The target is a bacterial ferrous iron transporter FeoA-like domain-containing protein.

Target sequence: MKTLRDAKVGDTVTVVKLHGEGAVKRRIMDMGITKGVALHVRKVAPLGDPMELNVRGYELSVRKADAEMIEIA

Starting minibinder sequence: SMKEYIKELLEFLVEMDPDEPIPGLSLAQRMLRHRKKQMNKYGVSKEEIKKAKDEVLEKLKGIDDDTDAMSLMFSSLDRLIERGKQ

The predicted pose of the binder on its target:
Amino acid sequence: MKTLRDAKVGDTVTVVKLHGEGAVKRRIMDMGITKGVALHVRKVAPLGDPMELNVRGYELSVRKADAEMIEIA
Amino acid sequence: SMKEYIKELLEFLVEMDPDEPIPGLSLAQRMLRHRKKQMNKYGVSKEEIKKAKDEVLEKLKGIDDDTDAMSLMFSSLDRLIERGKQ
């Protein structure tokens, strides 16, 4: 399974599925990261956490643990 | 319930002024503020936003999955913005 954690700076990826449960899944949904959304990886901090994304023109920081729950293509 | 949560988010979207500093916004409300700015930029009226809200709430009646419900809300708002660009 390829997840957002696997993406690199400069990648544009598409959300395939949200995994996880409870608060983690809720937080990801609240960010507007749902099936079919394009994610542009702008920066990845040293050690891979957090990742800085652009999502439809909005900049977001996503933690590694949340990124692992976001399946991409 | 997720349907009531989405209703509250959409009611917030309809009434909020995206250029006003509003303390204490949730993550979802901040994502909707961005969309309201785009709606205003492209001339989407408050009445069009309200109609989109009613349409989303009606379509939610056939949806049981929380992720699908949130996806419907965001997708519908983004389609509304795209129509405004045209």

All structures and outcomes here are computed rather than measured, with each effect judged by how a structure prediction model scores the interface.

The first round tests H34F, which leaves predicted binding about the same. His34, in the binder's second helix, hydrogen-bonds to the backbone of target Arg56 and rests against Tyr58. Phenylalanine cannot make that bond, but its ring lies across target Arg56, Gly57 and Tyr58, so broader packing may compensate. The starting sequence remains the working design.

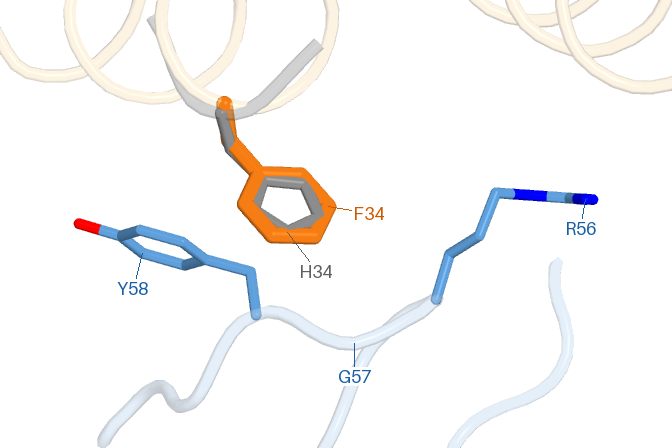
H34F beside target Arg56, Gly57 and Tyr58, with the old side chain in gray, the new one in orange and target residues in blue. These views use one predicted model apiece and draw its polar contacts as dashes; the text follows the consensus of the predictions, so the two can differ.

In round two, M2D+A28D+R30W underperforms badly in silico. Beforehand, binder Ala28 sits against target Asp30, while binder Met2 and Arg30 only graze the surface. The variant cannot be placed reliably, so its contacts are unknown. Repulsion between the new Asp28 and target Asp30 is plausible, though inseparable from the other two changes.

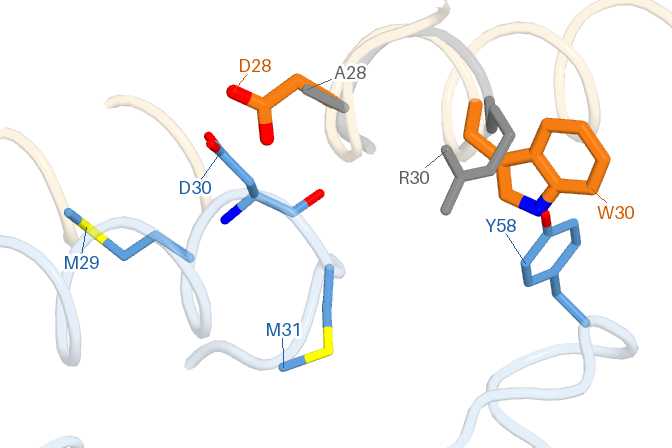
R30W and A28D overlaid on the earlier pose, near target Met29, Asp30, Met31 and Tyr58.

A28L+S71L+F74I, in round three, is far inferior by the score. In the working design's fourth helix, Phe74 covers target Gly32, and Ser71 lies at the edge of target Thr34 and Lys35. No dependable arrangement emerges for the variant. Leucine may crowd the space that binder Ala28 occupies, and branched isoleucine may be a poor replacement for a flat ring.

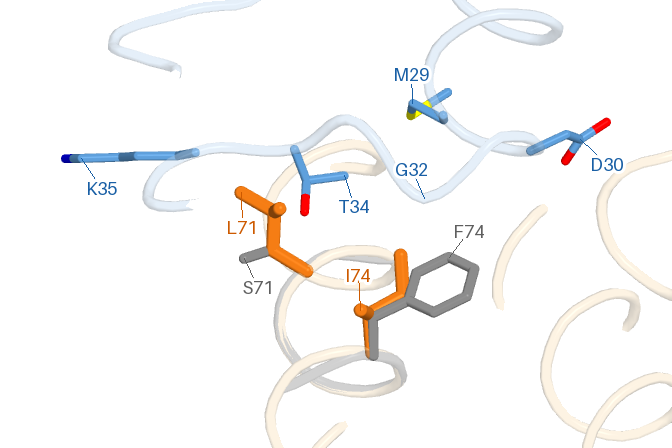
F74I and S71L superimposed on the earlier pose, with target Gly32, Thr34 and Lys35.

Round four introduces R30M+M70Y, which is predicted to weaken binding. Binder position 30 loses its faint contact with target Tyr58. Tyr70 keeps the methionine's packing against target Met29 and adds a hydrogen bond to Asp30, but binder Tyr5 loses its own bond to that aspartate. The two tyrosines may be competing for one partner.

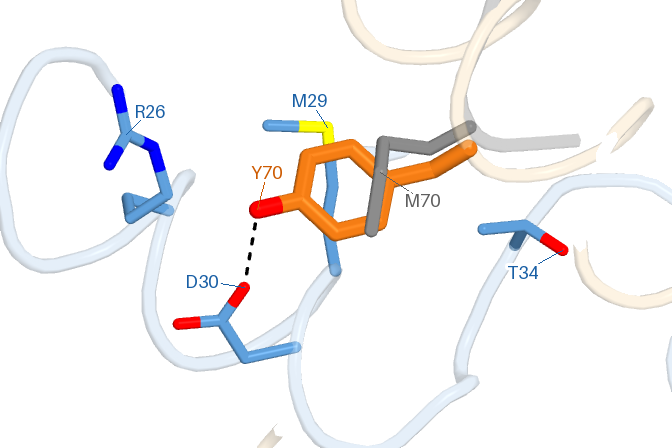
M70Y among target Arg26, Met29, Asp30 and Thr34.

With S71E+F74A+D78A, round five is predicted to weaken binding greatly. The substitutions remove both the ring over target Gly32 and the salt bridge from binder Asp78 to target Arg56, while adding a charge at position 71. Losing two supports on one helix could explain why the variant has no trustworthy placement.

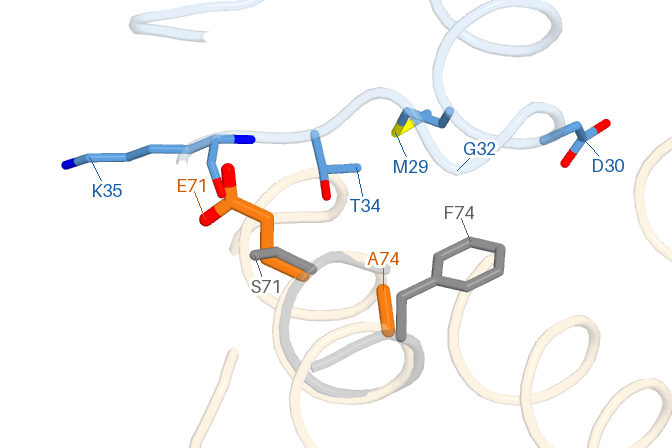
F74A and S71E mapped onto the earlier pose, near target Gly32, Thr34 and Lys35.

Round six makes the single substitution T67E, which outperforms the working design in silico. Thr67, in the binder's fourth helix, contacts target Leu18 and Met29 and hydrogen-bonds to Lys25. Glutamate keeps the packing, extends it to target Thr34 and bonds instead to the backbone of Lys35. Its greater length probably lets the carboxylate reach this loop while its methylene groups stay against the nonpolar patch. T67E is carried forward.

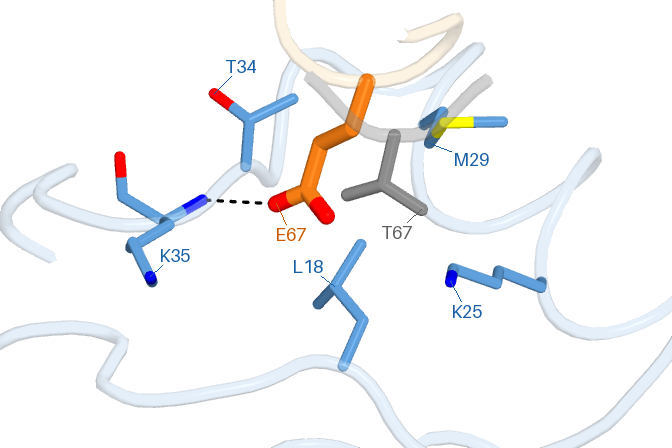
T67E with target Leu18, Lys25, Met29, Thr34 and Lys35.

A28H+S71H+S75Q follows in round seven and is much inferior by the score. In the working design, Ser71 now hydrogen-bonds to target Thr34 and Ser75 to target Arg56, while Ala28 still meets target Asp30. All three replacements are larger, so crowding is a reasonable inference, although the variant's position is too uncertain to show it.

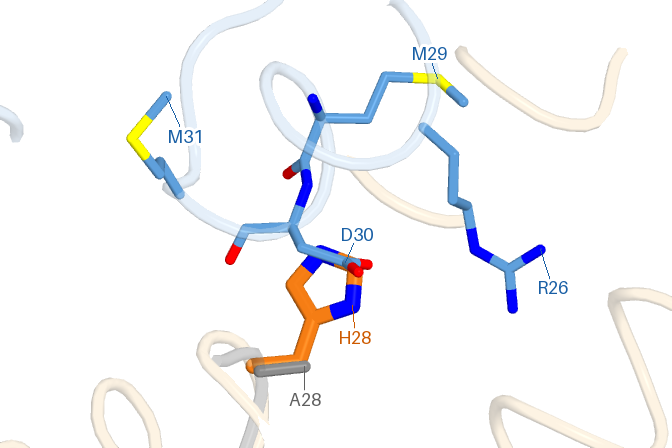
A28H laid onto the earlier pose, beside target Arg26, Met29, Asp30 and Met31.

In round eight, R35G+S71L underperforms in silico. Glycine removes a positive charge from near target Arg56 but also gives up packing against Tyr58. Leu71 touches target Thr34 and Lys35 without the serine's hydrogen bond. These losses, perhaps with glycine's tendency to loosen a helix, appear to outweigh a new salt bridge between binder Glu67 and target Lys25.

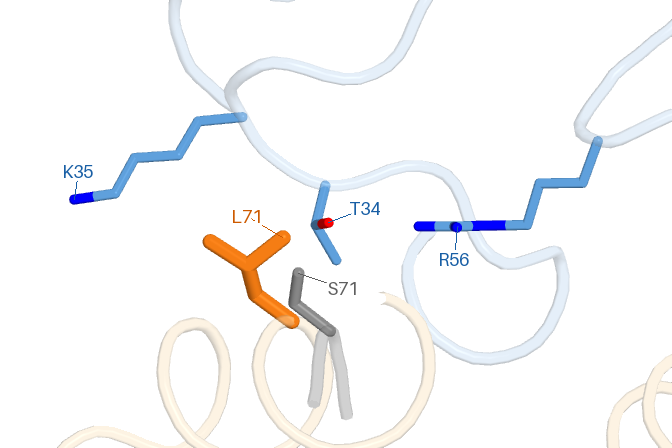
S71L next to target Thr34, Lys35 and Arg56.

Round nine, A28R+F74T+I81V, is predicted to weaken binding sharply. Arg28 and Thr74 only skim the region around target Asp30 and Gly32 where their predecessors sit firmly, and position 81 has no consistent contact in either form. The binder shifts, gaining contacts along target Arg56 to Tyr58 but losing others, including that of its Tyr5 with target Arg26. Poorer fit at positions 28 and 74 may drive the movement.

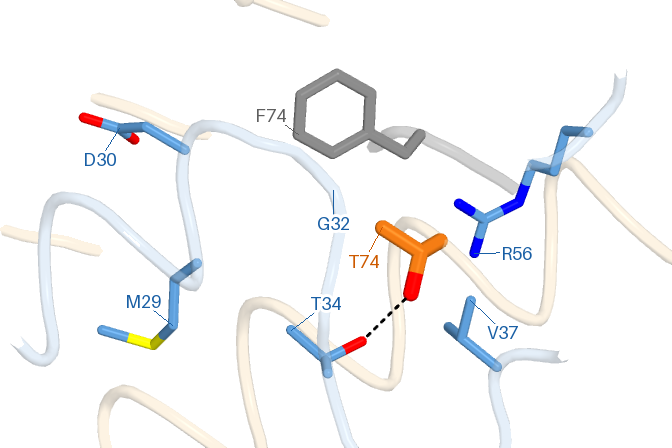
F74T near target Asp30, Gly32, Thr34, Val37 and Arg56.

L27D+R35Y+S71A, in round ten, is superior by the score and becomes the working design. Binder Asp27 only brushes target Arg27, Asp30 and Met31, whereas leucine packs against the latter two. Tyr35 lightly touches target Arg56, and Ala71 stays against target Thr34 without a hydrogen bond. These sparser contacts do not readily explain the gain. Relief of repulsion between binder Arg35 and target Arg56 may contribute, but round eight removes that charge too, so its removal does not guarantee improvement.

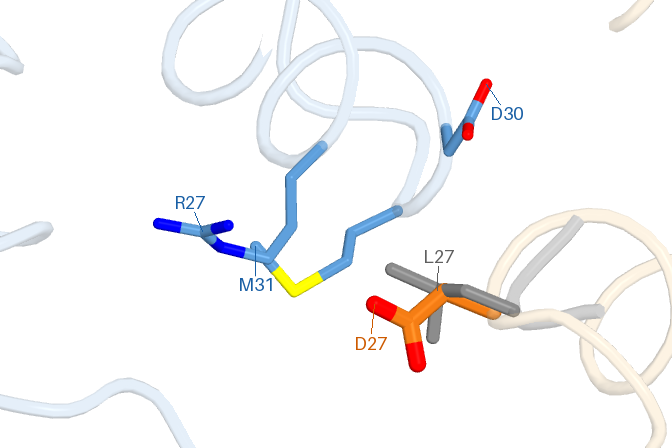
L27D alongside target Arg27, Asp30 and Met31.

Round eleven tests F74I alone, and it underperforms by a wide margin in silico. Phe74 spans target Gly32 and Arg56, whereas isoleucine contacts Gly32 and Thr34. Elsewhere, binder Met31 leaves target Tyr58, and binder Glu67 trades its bond to the target Lys35 backbone for a salt bridge with Lys25. Because glycine leaves the backbone exposed, a broad, flat ring probably suits this spot better than a branched chain. This substitution may also account for part of the loss in round three.

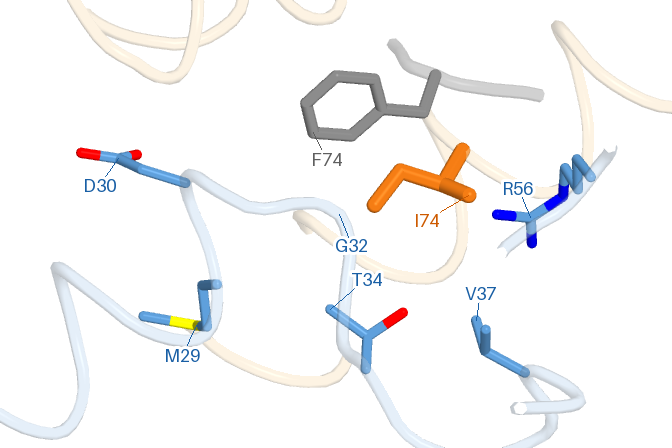
F74I with target Gly32, Thr34 and Arg56.

In round twelve, D27L+E67T is predicted to weaken binding. Both positions return to their starting residues. Leu27 regains its packing against target Asp30 and Met31, but Thr67 touches only target Thr34, losing Leu18, Met29 and the Lys35 backbone. The result agrees with the advantage of glutamate in round six, though it does not isolate position 27.

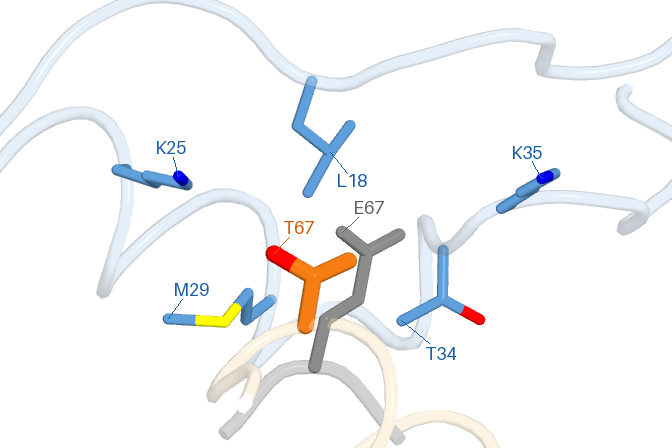
E67T among target Leu18, Lys25, Met29, Thr34 and Lys35.

Y5G+M70H, in round thirteen, proves far inferior by the score. Tyr5, in the binder's first helix, lies against target Arg26 and hydrogen-bonds to Asp30, and glycine does neither. His70 retains contact with target Met29 and forms its own bond to Asp30, while binder Met2 and Ala71 lose their packing. The new bond seems insufficient to offset these losses.

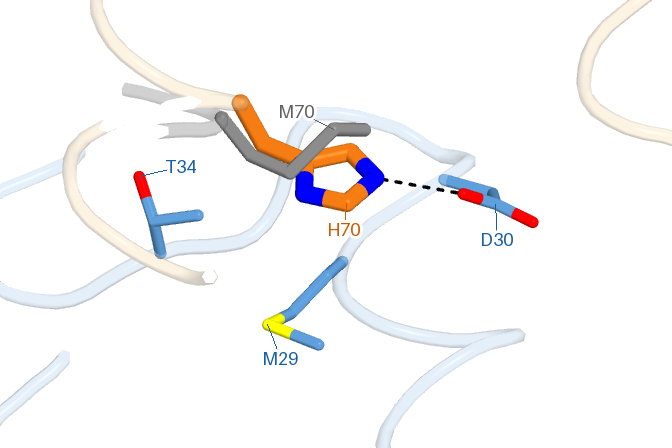
M70H beside target Met29, Asp30 and Thr34.

Round fourteen combines E67I+S75W+D78Y and underperforms severely in silico. It removes the carboxylates that engage the target's Lys35 backbone and Arg56 side chain, and puts tryptophan where serine only just reaches Arg56. No reliable complex is predicted, which suggests that hydrophobic bulk is a poor exchange for these polar contacts.

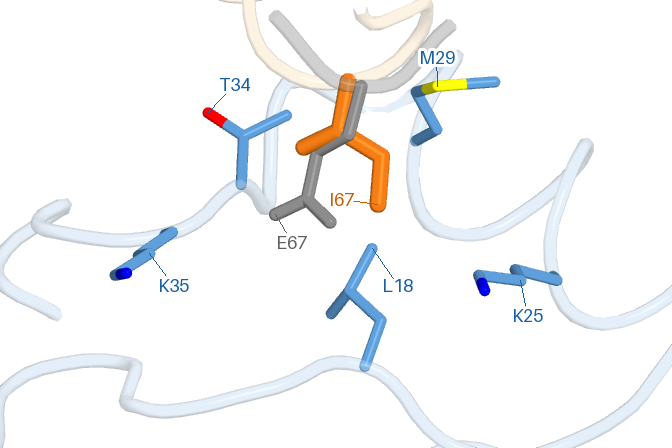
E67I near target Leu18, Lys25, Met29, Thr34 and Lys35.

For round fifteen, Y5L+M70R is predicted to weaken binding substantially. Leu5 keeps neither of the tyrosine's contacts, and binder Met2 again comes away from target Arg26. Arg70 preserves packing with target Met29 and adds a salt bridge to Asp30. As in round thirteen, engaging that aspartate from position 70 does not rescue a design lacking Tyr5.

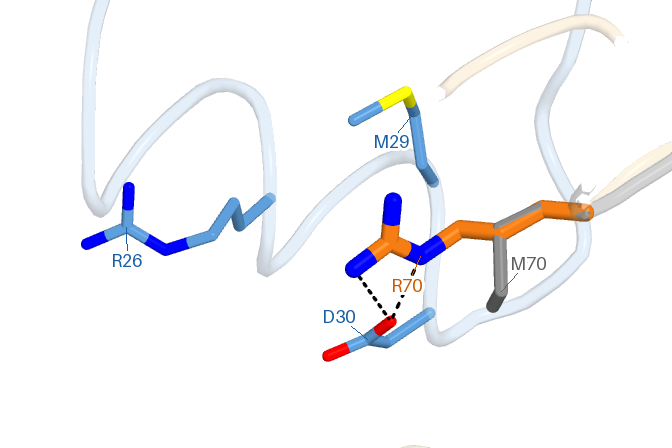
M70R with target Arg26, Met29 and Asp30.

E11D+Y35M, in round sixteen, is predicted to strengthen binding, and both substitutions enter the working design. Position 11 has no lasting target contact before or after. Met35 settles against target Arg56, which tyrosine only grazes, perhaps because a flexible, uncharged chain fits better along the arginine. Binder Asp27 now packs against target Asp30 and Met31, and binder Ala28 gains a backbone-to-backbone hydrogen bond with Asp30. In exchange, binder Glu67 and Ala71 leave target Thr34, and Glu67 loses its bond to target Lys35. Met35 is the likelier cause, but it is not tested alone.

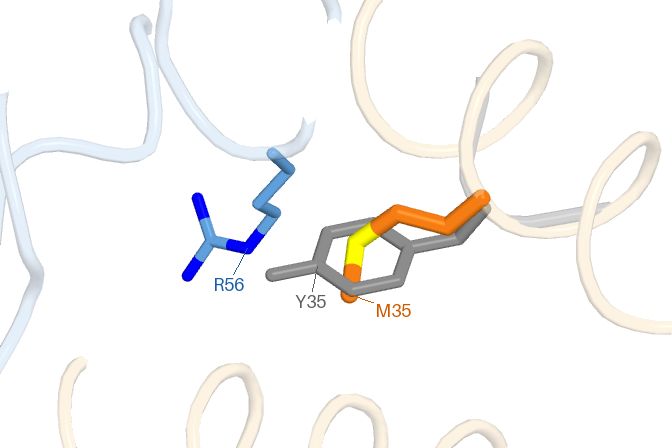
Y35M beside target Arg56, with the old binder laid onto the new pose.

Round seventeen tries Y5E+H34W+F74Y, which is inferior by the score. Glu5 forms a salt bridge with target Arg26 but lacks the tyrosine's bond to Asp30. Trp34 keeps the hydrogen bond to the target Arg56 backbone, although binder Gln38 loses its own. Tyr74 preserves the phenylalanine's packing and adds a bond to the backbone of target Asp30. With gains and losses so mixed, the contacts single out no cause, and the substitutions are not kept.

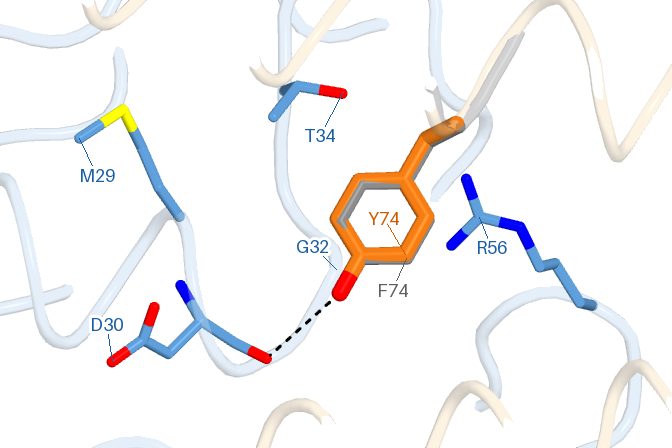
F74Y among target Asp30, Gly32, Thr34 and Arg56.

The best design overall is that of round sixteen, which differs from the start by E11D+L27D+R35M+T67E+S71A. It far outperforms the starting design in silico, and its interface is predicted with confidence.

Final sequence: SMKEYIKELLDFLVEMDPDEPIPGLSDAQRMLRHMKKQMNKYGVSKEEIKKAKDEVLEKLKGIDDDEDAMALMFSSLDRLIERGKQ

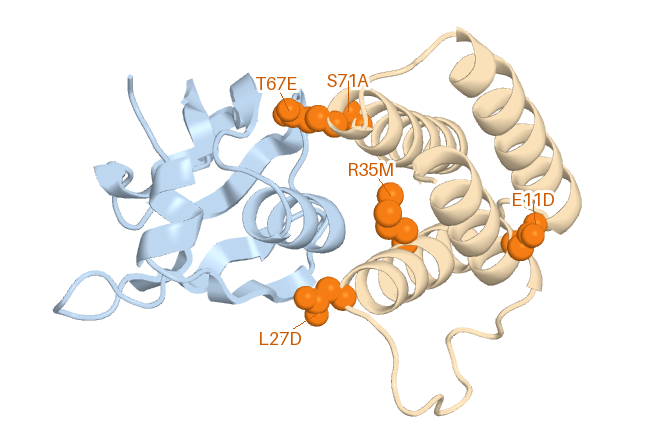
The whole final complex, with the target in pale blue, the binder in pale orange and side chains that differ from the start as orange spheres.

The predictions favor a binder that engages both the target helix from Lys25 to Met31 and the segment from Val55 to Tyr58. The clearest evidence comes from single substitutions in the binder's fourth helix. Position 74 strongly prefers phenylalanine to isoleucine over target Gly32 and Arg56. Position 67 prefers glutamate to threonine, and in the final model it packs against target Leu18 and Met29, bonds to the Leu18 backbone and pairs with Lys25. Binder Asp68 and Asp78 add salt bridges to target Lys35 and Arg56, respectively, so acidic side chains appear well suited to this helix.

Other preferences rest mostly on combined substitutions and are less certain. Facing the target helix, the favored binder keeps Tyr5 for both packing and hydrogen bonding, a small Ala28 against target Asp30, and a nonpolar Met70 against target Met29. Facing target Val55 to Tyr58, it offers Met31, a ring at position 34, where histidine and phenylalanine fare alike, and an uncharged, flexible Met35. The predictions discourage enlarging Ala28, removing the rings at positions 5 and 74, placing larger residues at position 71, and exchanging the fourth helix's acids for hydrophobic groups. They also give no reason to reach for target Asp30 from position 70, since every variant that adds this bond loses contacts elsewhere and scores worse.